# Mutating a minibinder against an *Aeromicrobium camelliae* protein

The target was the AMP-binding enzyme C-terminal domain-containing protein from *Aeromicrobium camelliae*.

Target sequence: MPSSARCVAAMRTLASLSPTTSAARHSAVIVNTVVGRAVTNVYPREVEDVLLDHPLVREAAVVGLPDPTWVEAVTAVVVLSPGVEPDESVRDELTSHVAQRLAAYKKPRLVVFSETIPKTAVGKLDRKRLRADLESRAVTEA

Starting binder sequence: PRIADLADGPYSLRLLLRPEPDGGTMGSAVLYRDGEMMVQELIEYDSRISDRDMREIARLLFRKLVADVEAAENQ

All structures and binding outcomes here were predicted computationally, and none was measured in an assay.

## Trial 1: R18L and M38V

The binder's R18, on its second strand, hydrogen-bonded to the backbone of target P68. M38, on its fourth strand, only grazed target Y43 and P44. Predicted binding worsened sharply with the pair, so the starting binder remained the working design.

The variant could not be placed reliably on the target. Leucine's side chain cannot donate a hydrogen bond, which may have mattered, but the two mutations were not tested separately.

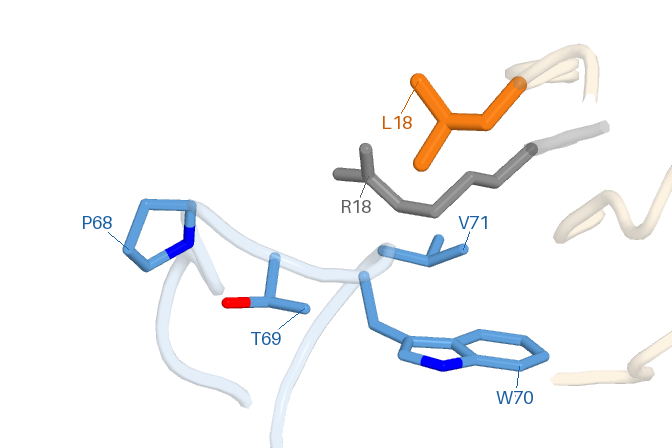
R18L beside target P68, T69, W70 and V71, with the old side chain gray, the new one orange and the target's residues blue. Throughout, dashed lines are the polar contacts of just the one model drawn; only those that persist from model to model count as bonds in the text.

## Trial 2: S28A

S28, on the binder's third strand, lay against target W70 and hydrogen-bonded to its backbone. The S28A variant was predicted to bind much worse and was dropped.

Alanine still touched W70 but lost the hydrogen bond, and binder Y45 lost contact with target V35. Removing the hydroxyl probably cost an anchor that the interface, as it then stood, could not make up for.

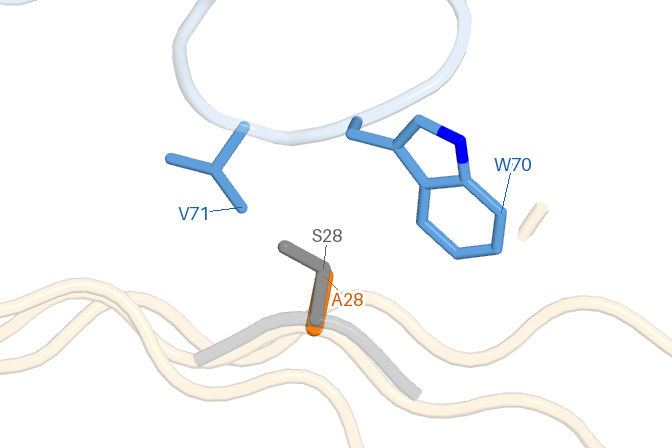
S28A with target W70 and V71.

## Trial 3: M37H

M37, on the binder's fourth strand, nestled against target P44, G64 and E72. With M37H, the modelled complex seemed far more loosely bound, and methionine stayed.

No dependable binding mode emerged. A rigid, polar ring may be a poor substitute for a flexible, greasy chain that can bend to fit this patch.

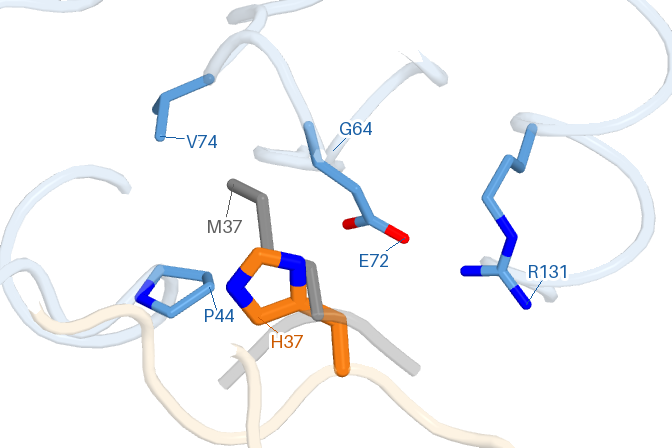
M37H among target P44, G64, E72, V74 and R131.

## Trial 4: L16F

L16, on the binder's second strand, rested on target V71. L16F left the predicted hold on the target much looser and was discarded.

The variant's position was too uncertain to read contacts from. Both side chains are hydrophobic, so size or shape was the likely problem: binder R14 and V30 also touched V71, perhaps leaving no room for a phenyl ring.

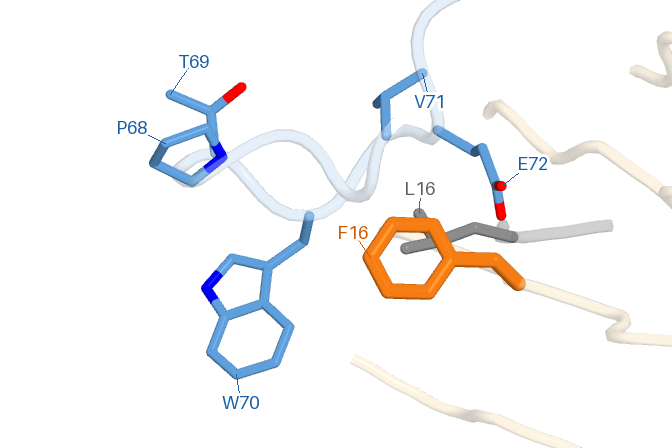
L16F beside the target stretch from P68 to E72.

## Trial 5: E41P

E41, in the binder's fourth strand, lay against target N41 and hydrogen-bonded to it. Proline here greatly weakened computed binding and was not kept.

The binder shifted, and its P41 only brushed target T40 and N41. Binder L42 picked up target V42, but binder M37, E44 and Y45 lost target E72, V39 and V35, respectively. This strand paired with the target backbone to backbone, and proline, with its constrained ring and missing amide hydrogen, probably distorted it.

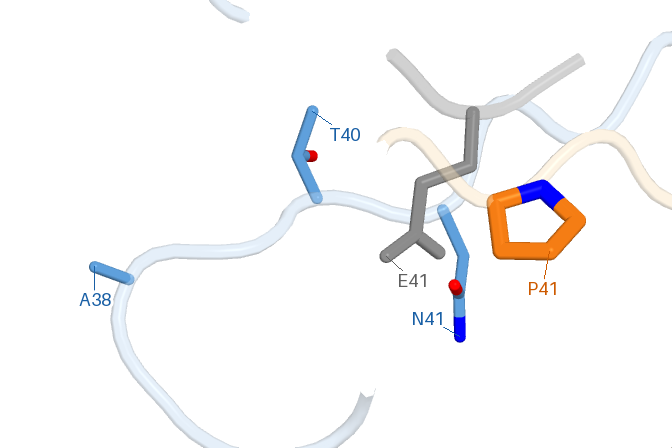
E41P with target A38, T40 and N41.

## Trial 6: V30T and E41Q

V30, on the binder's third strand, sat against target V71 and E72, while E41 had its hydrogen bond to target N41. Binding with these two mutations was predicted to fall steeply, and neither was retained.

There was no trustworthy placement to inspect. Threonine has valine's shape but swaps a methyl for a hydroxyl, which could be costly beside the hydrophobic V71. Glutamine can still hydrogen-bond, making V30T the likelier suspect, though this trial could not establish that.

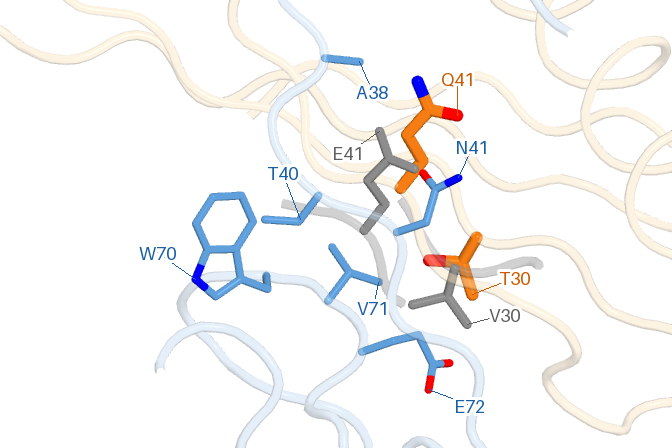
E41Q and V30T with target A38, T40, N41, W70, V71 and E72.

## Trial 7: S28G

This trial returned to binder S28, which touched target W70 and bonded to its backbone. The S28G variant bound far worse in the prediction, leaving the working design unchanged.

It did not settle convincingly on the target. Glycine gives up both the hydroxyl and the carbon that kept alanine in contact with W70, and its flexibility may also have loosened the strand.

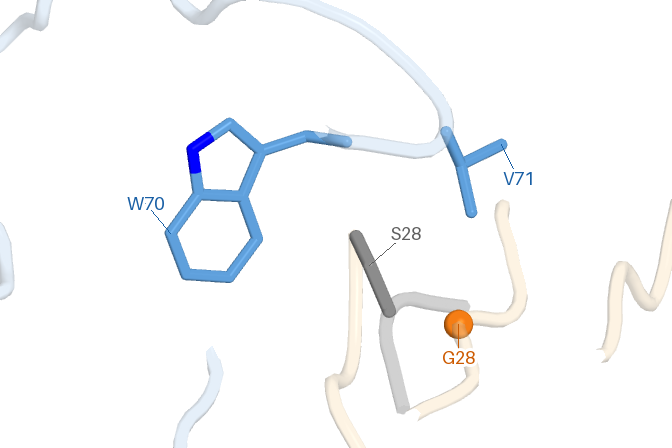
S28G next to target W70 and V71.

## Trial 8: S28A and L42I

Binder S28, the hydrogen-bond partner of target W70, was changed along with L42 on the fourth strand. L42 paired its backbone with target V39 and T40 and laid its side chain against target W70 and Y105. With both mutations, the modelled complex seemed more tightly bound, and this became the working design.

The binder moved, with A28 still touching W70. I42 kept the backbone pairing and W70, and traded Y105 for close contact with target V39 and T40. Binder R18 gained target T69, while binder E44 and Y45 lost their packing against target V39 and V35.

Since S28A alone had done so poorly, L42I made the difference in this background. Beta-branched isoleucine suits strands, and it may have seated this one well enough to make the serine's bond dispensable. L42I was never tried alone, so whether alanine helped remained unknown.

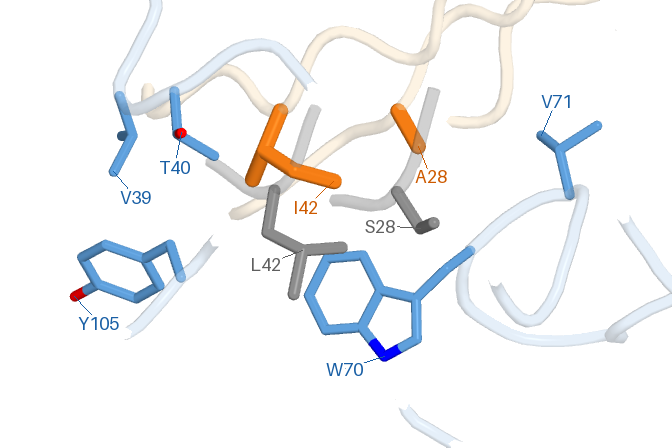
L42I and S28A with target V39, T40, W70, V71 and Y105.

## Trial 9: E44Y and D68N

In the new working design, E44 on the fourth strand only skimmed target R37 and V39, and D68 in the binder's helix skimmed target Y43. The mutations left the predicted grip looser and were set aside.

Y44 lay against target R37 and formed a backbone hydrogen bond with it, while N68 remained marginal. Elsewhere, binder R18, E41 and I43 gained contacts, but binder M37 lost target G64 and binder I57 lost target V34. These changes did not clearly explain the decline, although losing an acidic side chain near R37 may have contributed.

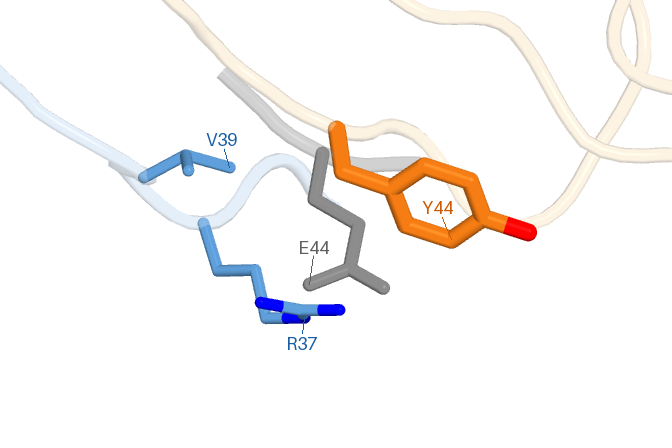
E44Y with target R37 and V39.

## Trial 10: I49L

I49, in a binder loop, made only glancing contact with target I30. I49L weakened predicted binding, so isoleucine stayed.

Leucine made a similarly faint contact with target V34, and binder L60 gained target S27. The contacts offered no clear reason for the loss, though the loop may prefer a beta-branched residue.

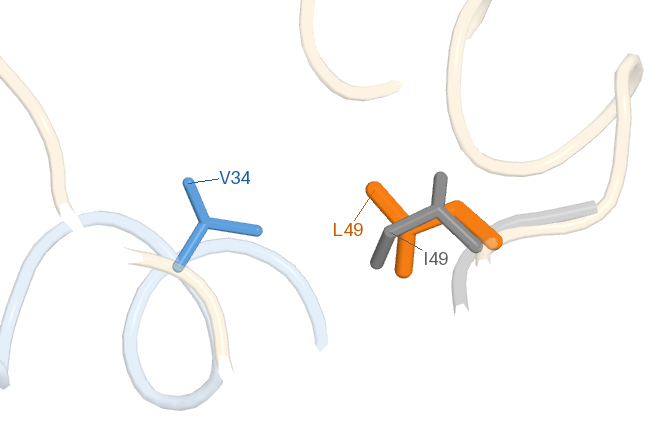
I49L near target V34, with the old binder superimposed on the new pose.

## Trial 11: A28R and M37L

Binder A28 touched target W70, and binder M37 now reached target P44, V63, G64 and E72. Computed binding deteriorated badly with this pair, and both mutations were dropped.

The variant found no reliable position. Arginine could have crowded W70, or branched leucine could have failed to follow methionine's path across its patch. Either or both might have been responsible.

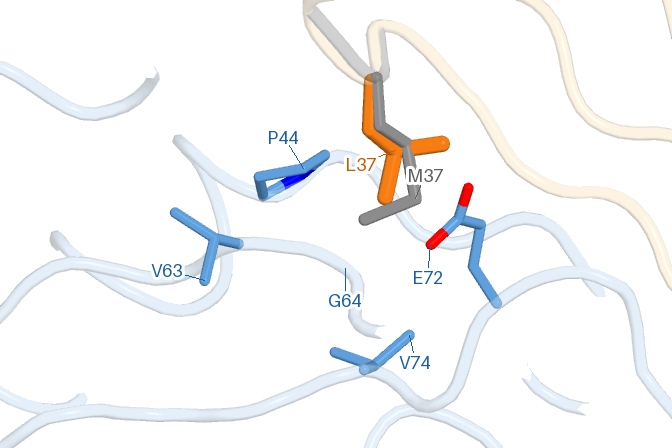
M37L with target P44, V63, G64, E72 and V74, the variant overlaid on the earlier design's pose.

## Trial 12: V30I and R48Q

Binder V30 contacted target V71 and E72, whereas R48, in a binder loop, had no consistent partner on the target. The double variant was predicted to bind much worse and was not carried forward.

The binder shifted, leaving its I30 just brushing target E72 and Q48 still unengaged. Binder R14 and L16 both lost target V71, and binder R18 lost target T69. Isoleucine's extra carbon plausibly pushed the sheet off this target loop, although an indirect effect of R48Q could not be excluded.

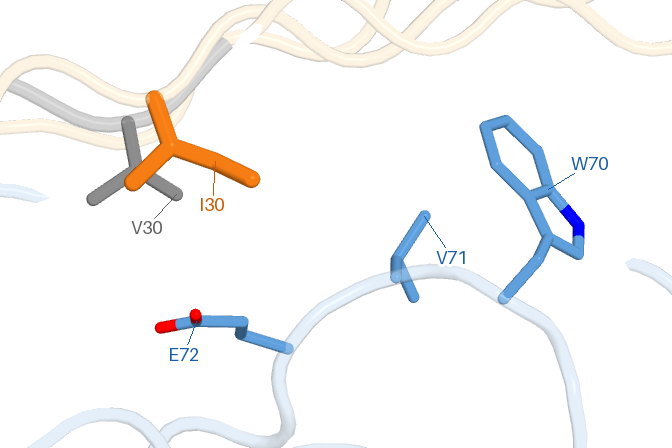
V30I beside target W70, V71 and E72.

## Trial 13: I49V

Binder I49, lightly touching target I30 from its loop, was shortened to valine. The modelled complex seemed about as tightly bound as before, and the working design kept I49.

V49 grazed target V34, as leucine had, so that change of neighbor was unlikely to explain leucine's result. Valine shares isoleucine's beta branch, which fitted the idea of a shape preference in the loop.

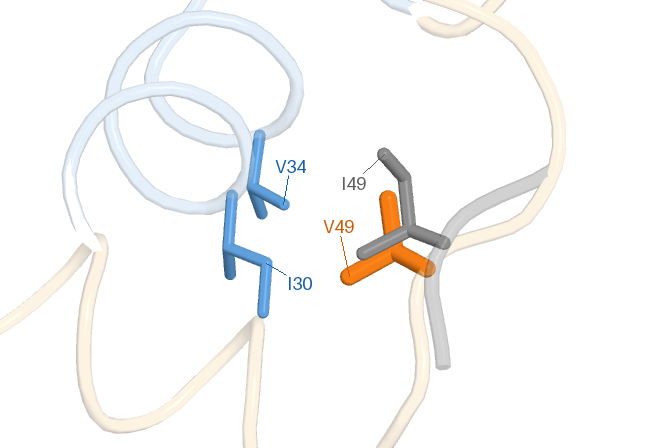
I49V with target I30 and V34.

## Trial 14: E41A

By now binder E41 rested against target A38, without its original bond to target N41. E41A left the predicted hold essentially as it was and was not adopted.

The binder shifted, and A41 only lightly touched target T40 and N41. Binder V39 gained target N41 and binder I43 gained target V39, while binder I42 lost its backbone bond to target V39 and binder I57 lost target V34. The glutamate appeared dispensable here, suggesting that proline's earlier cost came mainly from its effect on the backbone.

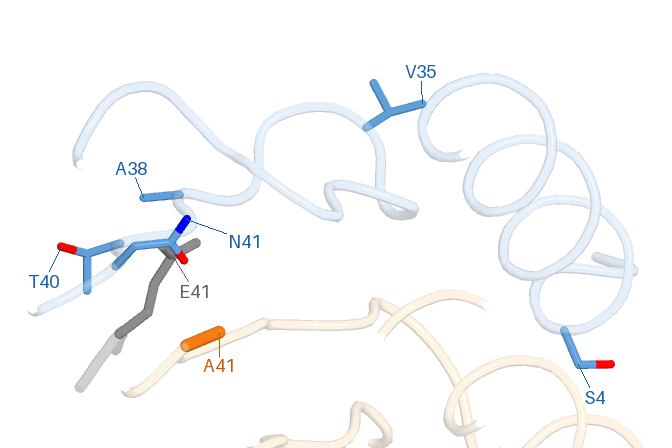
E41A with target S4, V35, A38, T40 and N41.

## Trial 15: Y45F

Y45, on the binder's fourth strand, lay against target V34. Removing its hydroxyl strengthened predicted binding, and Y45F joined S28A and L42I in the working design.

The binder resettled with F45 against both V34 and G36 of the target. Binder I43 gained target G36 and R37, and D53 in the helix hydrogen-bonded to target N32. In exchange, binder R18, M37 and I57 lost packing with target T69, G64 and V34, respectively. The tyrosine had shown no hydrogen bond to the target, so a purely nonpolar ring probably suited this valine-rich stretch better.

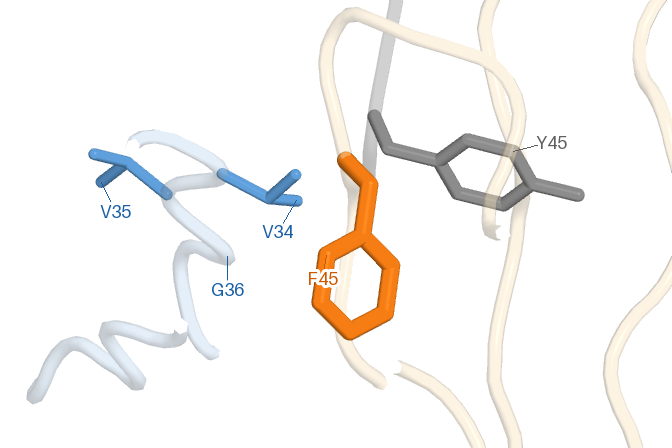
Y45F against target V34, V35 and G36.

## Trial 16: R2Q and R59A

Neither R2, on the binder's first strand, nor R59, in its helix, had a lasting contact with the target. Predicted binding held about level with the pair, and the working design was left alone.

Both new residues stayed clear of the target, and binder M37 regained target G64. Little effect was unsurprising for side chains outside the interface.

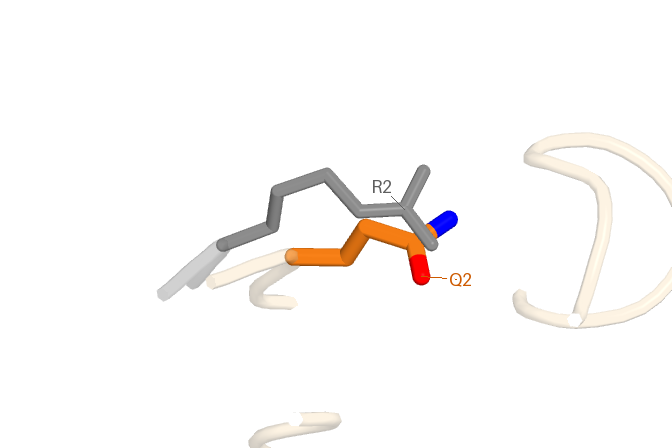
R2Q, with no target residue near enough to be drawn.

## Trial 17: E41R

Binder E41, still resting on target A38, had its charge reversed. The E41R variant was predicted to bind about equally well and was not taken up.

R41 lay against target N41, and binder M37 picked up target V63 and G64. Meanwhile binder I43 lost target R37, and binder D53 lost target V31 and its bond to N32. Together with the alanine result, this suggested that charge and length mattered little at position 41 in these later designs.

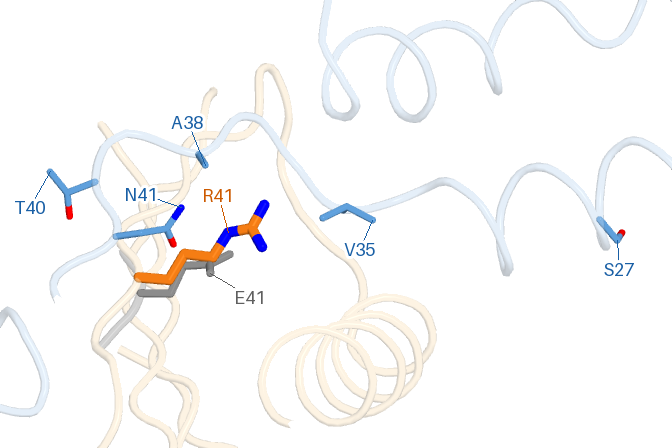
E41R with target S27, V35, A38, T40 and N41.

## The final design

The best design overall came from trial 15 and carried S28A, L42I and Y45F. It was predicted to bind far better than the starting binder, with a confidently modelled interface.

Final binder sequence: PRIADLADGPYSLRLLLRPEPDGGTMGAAVLYRDGEMMVQEIIEFDSRISDRDMREIARLLFRKLVADVEAAENQ

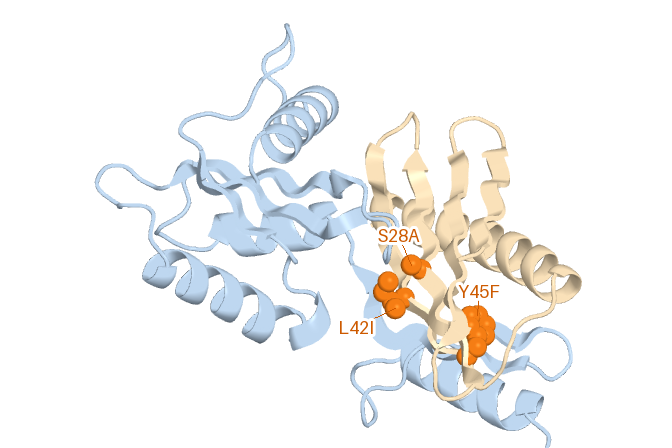
The whole final complex, with the target pale blue, the binder pale orange and the side chains that differ from the start as orange spheres.

## What this target wants from a binder

The predictions favored a binder strand that paired with the target's own, through backbone bonds from binder Q40, I42 and E44 to target V42, T40, V39 and R37. Along it, they favored isoleucine at 42, in the presence of A28, and a nonpolar aromatic at 45 against target V34 and G36. Position 41 accepted alanine or arginine in later designs, but proline was one to avoid.

Around target W70, V71 and E72, the predictions favored a close fit from modest hydrophobic side chains, namely binder L16, A28 and V30. Phenylalanine at 16 and glycine at 28 were strongly disfavored, and alanine at 28 worked only alongside I42. Arginine at 28 and threonine or isoleucine at 30 also looked risky, though each was tested with a second mutation. Flexible methionine remained the preferred residue at 37, against target P44 and E72, and loop position 49 favored isoleucine or valine over leucine.

The final model also had hydrogen bonds from binder R18, Y32, D34 and D53 to target T69, E72, K128 and N32, respectively. Binder E56, I57 and L61 covered target V29 and V31 between them. None of these residues was mutated on its own, so their individual importance remained open.